Client: The target is an OmpA family protein from Pseudoxanthomonas, with this sequence: MAAADVVDGRSARILFDSGSAVVPADTSARLSGVLGTLSADPGKRVRVSGFHDASGDAAANEALAKQRAEAIQQWLVVNGVAADRITLDKPAQTTGSGDADEARRVDVLVE

The starting minibinder is: MSKPTIIRKIIFVLEQLKNALEDYLRAIKNGSGDDDKEAKRIFINNVKNLTGELEDLIKEYLQ

This is the structural model for those sequences.
Amino acid sequence: MAAADVVDGRSARILFDSGSAVVPADTSARLSGVLGTLSADPGKRVRVSGFHDASGDAAANEALAKQRAEAIQQWLVVNGVAADRITLDKPAQTTGSGDADEARRVDVLVE
Amino acid sequence: MSKPTIIRKIIFVLEQLKNALEDYLRAIKNGSGDDDKEAKRIFINNVKNLTGELEDLIKEYLQ
């Protein structure tokens, strides 16, 4: 039975502070559904994608997006997700400049 | 919590400390004097919080 997307077990969005790759305090709450789904179905994998806002240098922004995704990947590993179940996906040009707060994020999607 | 799990959490906190340092270095590379002051404050606060977490995990491990 499909659930509402607000606490969706298939996806989550982890919002980072400006210029930061430190894992946010609310990460456990935001990923609880994803962890539950991955625990319930050992055949599923998870894709982790890092993003940045339009501020600053492009190369530094791409490095920051990579750092954010890696931090969430490590968080998942520490919380019991086998590393081979995690795909680290880093789109080079997917950042929008419009909504900076939403652009500073990691998207987590169960596949 | 099992000892191997505590060790994994300790390693994670150390990685977060590394990220906090890299955040600071990035901020001062790109910032002005006012940005540097804010970056220092954020870094000190992150380190304070993360070393507190680390201490708690170490105490738990040594019980």

Consultant: Every structure and every effect on binding discussed here is computed, not measured.

Client: A basic question first: what does D23K in the binder do to affinity for the target?

Consultant: It sharply reduces predicted affinity. Asp23, on the binder's first helix, rests against the target's Ser20 and hydrogen-bonds to it. With lysine, no reliable binding arrangement emerges. A long, positive side chain probably cannot replace a short hydrogen-bond acceptor here.

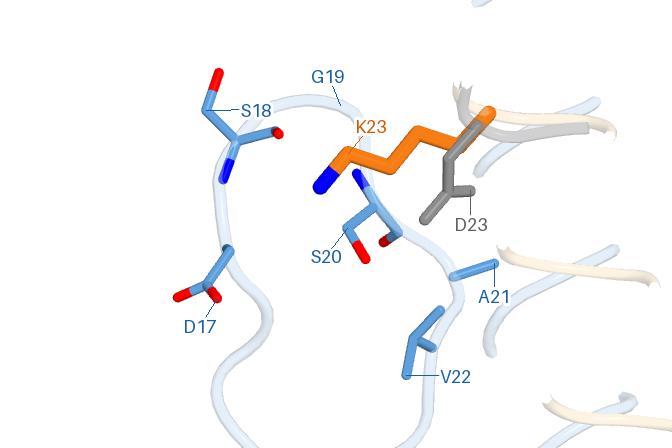
D23K laid onto the earlier pose, with the old side chain gray, the new one orange and target residues Asp17 to Val22 blue. Throughout, dashed lines are the polar contacts of just the one model drawn; the text counts only contacts that most of the models share.

Client: Describe the change in predicted affinity from F12M.

Consultant: It falls. Phe12, also on the first helix, nestles against the target's loop residue Val23 and helical residues Gln74, Trp75 and Val78. The methionine variant cannot be placed with confidence. Methionine is hydrophobic too, so this largely nonpolar patch may prefer a broad, rigid ring.

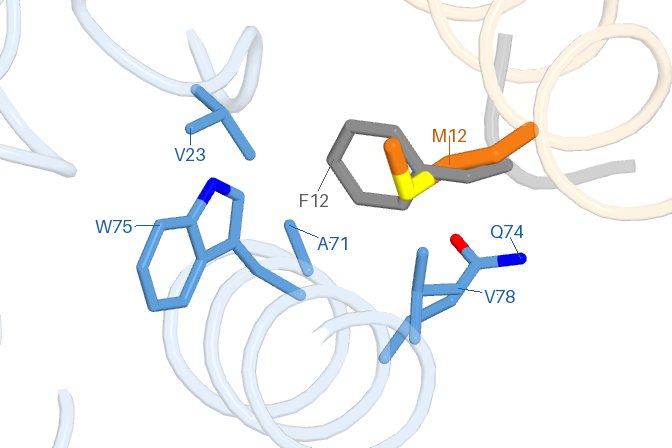
F12M beside target residues Val23, Gln74, Trp75 and Val78.

Client: What is the impact of A20Y on binding strength?

Consultant: Modelled binding strength decreases greatly. The binder's Ala20, on the first helix, only grazes the target's Val22, and with tyrosine the complex becomes uncertain. There may be no room for a large ring, though the contacts alone don't establish that.

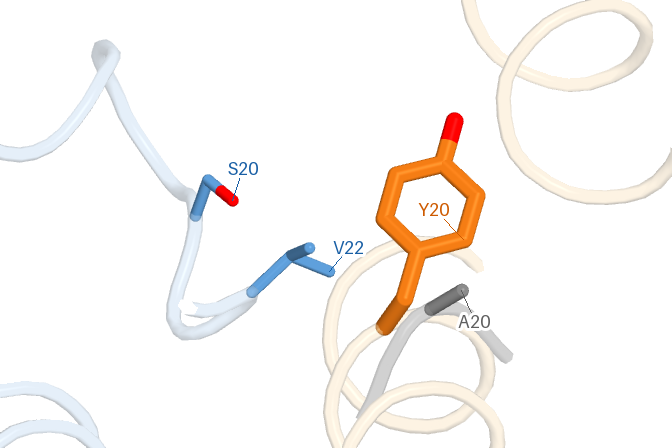
A20Y laid onto the earlier pose, near target residues Ser20 and Val22.

Client: Which way does affinity move with Q16I?

Consultant: Far downward, in the prediction. Gln16, on the binder's first helix, lies against the target's Val23 and hydrogen-bonds to its backbone. Isoleucine's side chain cannot make that bond, which may be why the variant finds no convincing fit.

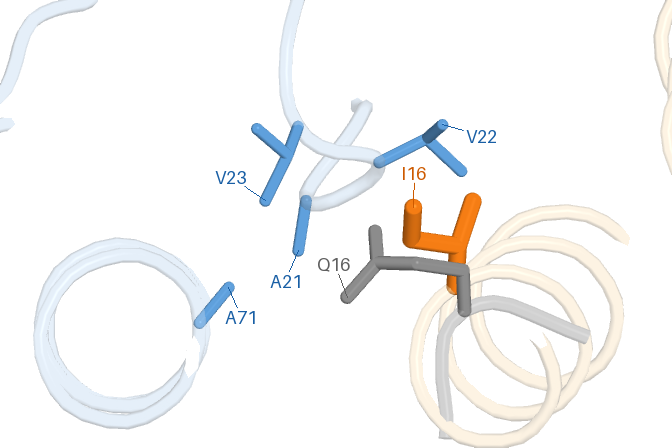
Q16I laid onto the earlier pose, with target residues Ala21, Val22, Val23 and Ala71.

Client: What does F12Q do to affinity?

Consultant: It reduces predicted affinity, and the binder's placement becomes unreliable. A polar amide is presumably a poor substitute for the phenyl ring against the target's Val23, Trp75 and Val78.

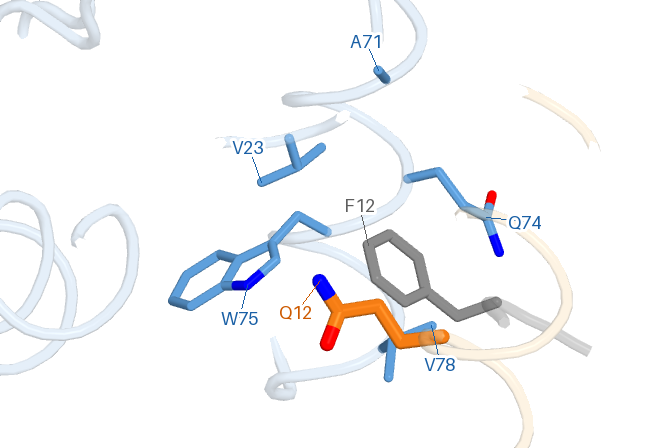
F12Q among target residues Val23, Gln74, Trp75 and Val78.

Client: How does predicted affinity change with F12Y?

Consultant: It falls. Tyrosine keeps the ring that covers the target's nonpolar patch, yet gives no trustworthy complex. The added hydroxyl may crowd the site or be costly to bury, so aromatic character alone seems insufficient.

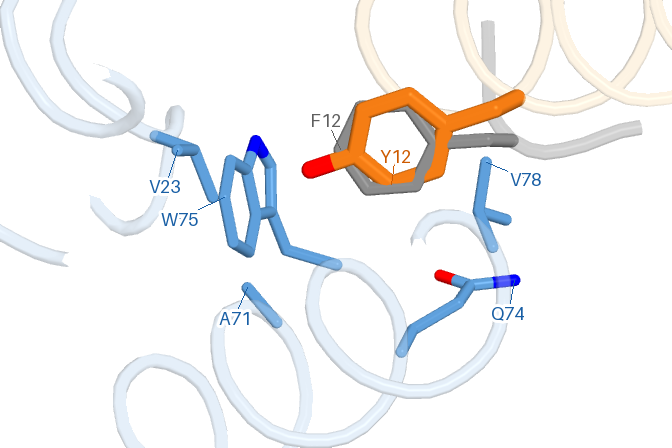
F12Y with target residues Val23, Ala71, Gln74, Trp75 and Val78.

Client: Identify the impact of F12V on binding strength.

Consultant: Computed binding strength decreases steeply, more than with methionine, glutamine or tyrosine. There is no dependable structure to inspect, but valine is probably too short to span the target from Val23 to Trp75 as phenylalanine does. The starting design remains the incumbent.

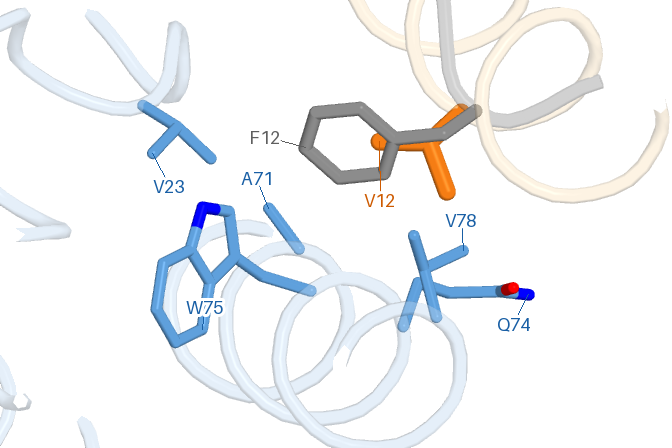
F12V facing target residues Val23, Gln74, Trp75 and Val78.

Client: In which direction does affinity move with N45K?

Consultant: Strongly upward, by prediction. Asn45, on the binder's second helix, has no consistent contact with the target, whereas lysine forms a salt bridge with the target's Asp17. Its length and positive charge appear well matched to that acidic loop residue. The binder's Asn46 also comes to rest against the target's Val22. This variant becomes the incumbent, so the next step builds on it.

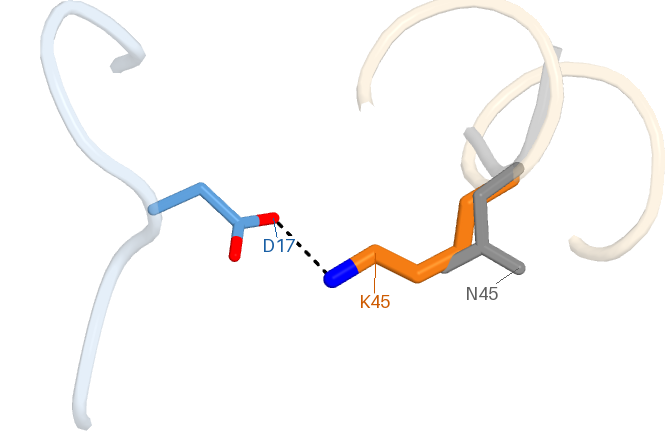
N45K and the target's Asp17, with the old binder laid onto the new pose.

Client: What does I42N do to affinity for the target?

Consultant: It lowers predicted affinity relative to the incumbent. Ile42, on the binder's second helix, leans on the target's Asp17, and asparagine fails to maintain that contact. The binder's Asn19 and Glu22 gain hydrogen bonds to the target's Gln67, but these apparently don't make up for the lost packing.

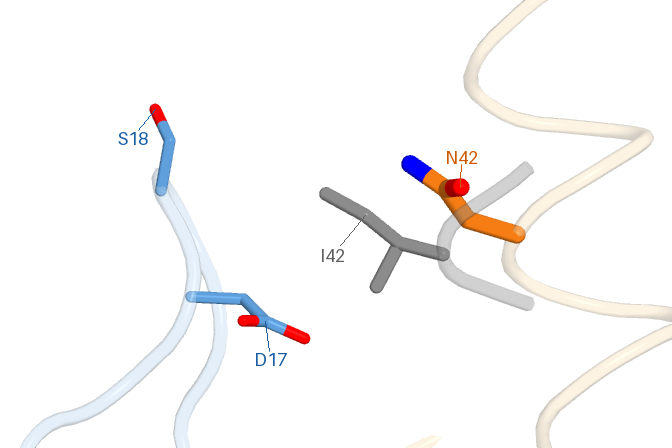
I42N next to target residues Asp17 and Ser18.

Client: Describe what happens to predicted affinity with R26K.

Consultant: It holds about steady. Arg26, on the binder's first helix, hydrogen-bonds to the backbone of the target's Gly19 in the starting design, but only brushes that residue in the incumbent. Lysine makes no lasting contact, so it seems little is lost. The incumbent keeps arginine.

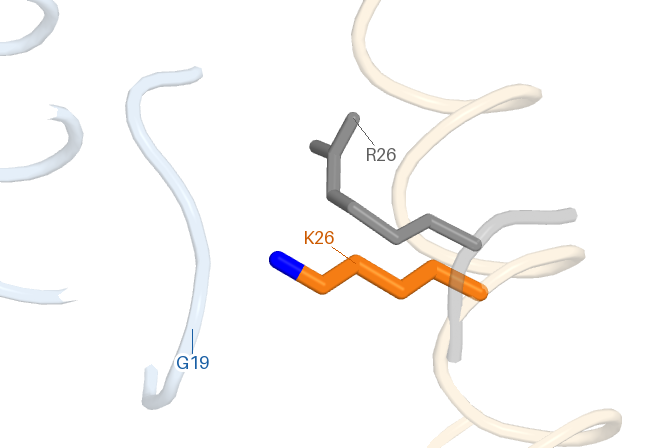
R26K near the target's Gly19.

Client: How does I42M affect binding strength?

Consultant: Expected binding strength decreases. Methionine loses isoleucine's contact with the target's Asp17, and the salt bridge from the binder's Lys45 disappears too. New hydrogen bonds from the binder's Glu22 and Arg26 to the target's Gln67 don't offset this. Since both a polar and a flexible nonpolar replacement fare worse, isoleucine's branched shape may be what counts.

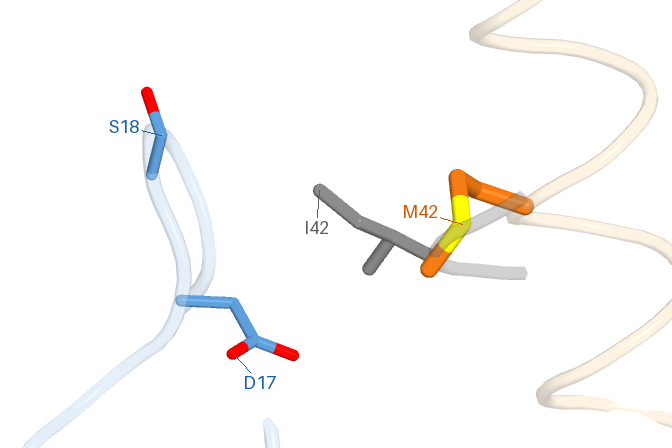
I42M alongside target residues Asp17 and Ser18.

Client: Which way does D23Q move affinity?

Consultant: A long way downward, in the model. Glutamine keeps aspartate's packing and hydrogen bond with the target's Ser20, and also touches Gly19. Elsewhere, however, the binder's Gln16 loses its bond to the target's Val23 backbone, and the binder's Ile42 comes away from Asp17. The longer side chain may shift the whole binder. Together with the lysine result, this suggests a need for aspartate's short reach, its charge, or both.

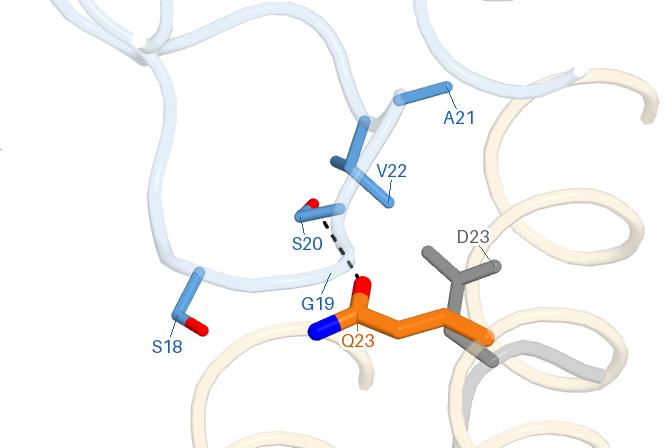
D23Q beside the target stretch from Ser18 to Val22.

Client: And what does Q16L do to affinity?

Consultant: It reduces predicted affinity severely. Leucine still touches the target's Val23 but lacks glutamine's hydrogen bond to the backbone, and the binder's Phe12 loses its own contact with Val23. With isoleucine and leucine both faring so poorly, that bond likely helps hold the helix in position against the loop.

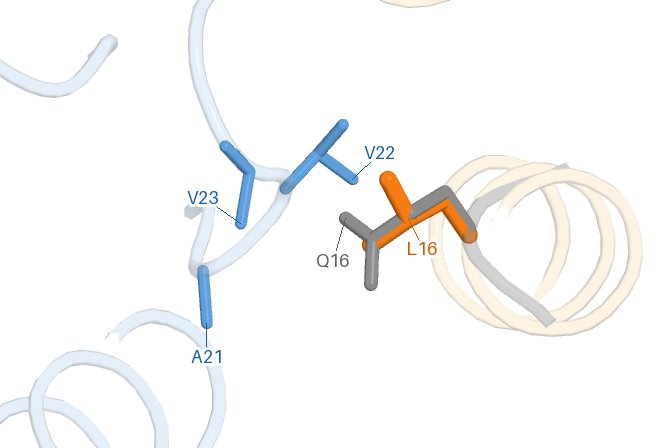
Q16L with target residues Ala21, Val22 and Val23.

Client: Describe the change in predicted affinity from F12V, now with Lys45 present.

Consultant: It again falls steeply. Phenylalanine's contacts with the target's Val23, Gln74, Trp75 and Val78 give way to an uncertain complex. A favorable charge on the second helix apparently cannot compensate for removing the ring from the first.

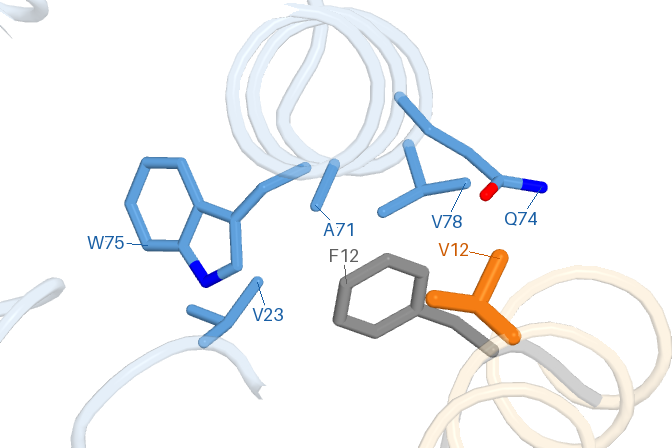
F12V near target residues Val23, Ala71, Gln74, Trp75 and Val78.

Client: What impact does N19I have on binding strength?

Consultant: Predicted binding strength increases. Asn19, on the binder's first helix, makes only glancing contact with the target's Val22, while isoleucine settles against both Ala21 and Val22. Those nonpolar loop residues probably suit a hydrocarbon neighbor better than an amide. The substitution joins N45K in the incumbent.

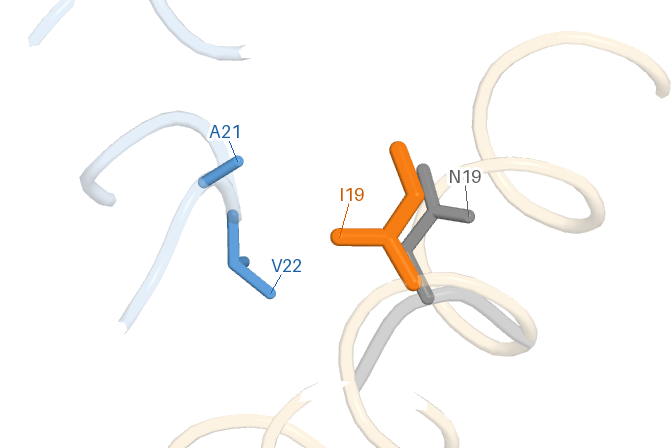
N19I beside target residues Ala21 and Val22.

Client: Which direction does affinity take with N49R?

Consultant: Upward, according to the prediction. Asn49, on the binder's second helix, scarcely reaches the target's Ala25. Arginine lies against Ala25 and hydrogen-bonds to the backbone of the target's Val23. Its length plausibly lets it provide packing and a hydrogen-bond donor at once. This substitution is kept too.

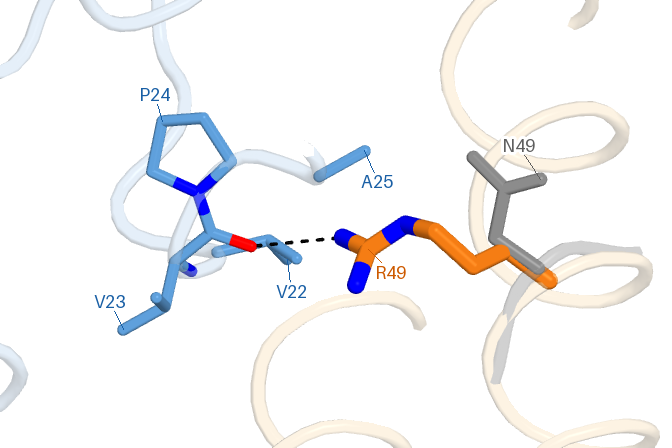
N49R with target residues Val22, Val23, Pro24 and Ala25.

Client: Which design ranks best overall?

Consultant: The one carrying N19I/N45K/N49R. Its interface is confidently modelled, and it is predicted to bind far better than the start. Its sequence is: MSKPTIIRKIIFVLEQLKIALEDYLRAIKNGSGDDDKEAKRIFIKNVKRLTGELEDLIKEYLQ

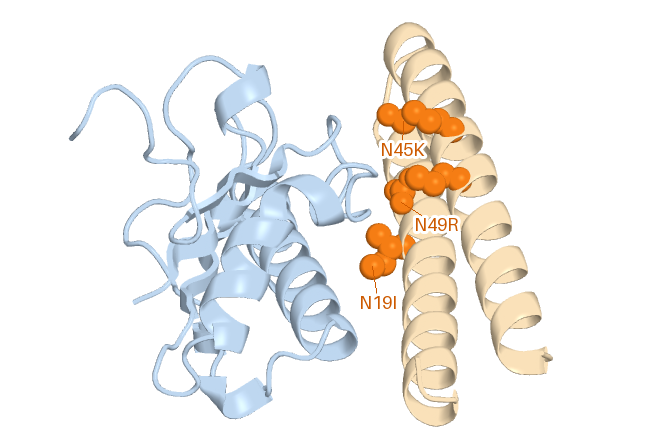
The whole final complex, with the target pale blue, the binder pale orange and the side chains that differ from the start as orange spheres.

Client: So what does this target want from a binder?

Consultant: The predictions favor two helices that engage the target's loop from Asp17 to Ala25, with the first also reaching the helical patch around Trp75. On that first helix, they favor phenylalanine at 12 for the nonpolar patch, glutamine at 16 for the Val23 backbone, a hydrophobic isoleucine at 19 for Ala21 and Val22, and a short, acidic aspartate at 23 for Ser20 and the Ala21 backbone. In the final design, the binder's Lys9 also touches the target's Val78, though its importance is untested. The binder's Arg26 bonds to the Gly19 backbone, but lysine there does about as well in the step that compares them.

On the second helix, the predictions favor a branched isoleucine at 42 and a positive lysine at 45, both meeting the target's Asp17, and a long hydrogen-bond donor, arginine, at 49 for Ala25 and the Val23 backbone. The binder's Asn46 adds packing against Val22.

They disfavor replacing the binder's Phe12, even with tyrosine and especially with valine, trading Gln16's hydrogen bond for plain hydrophobic contact, putting a bulky ring at 20, lengthening Asp23 to glutamine or lysine, and giving up Ile42's packing. Extra hydrogen bonds to the target's Gln67 do not rescue the variants that gain them while losing contact with the loop.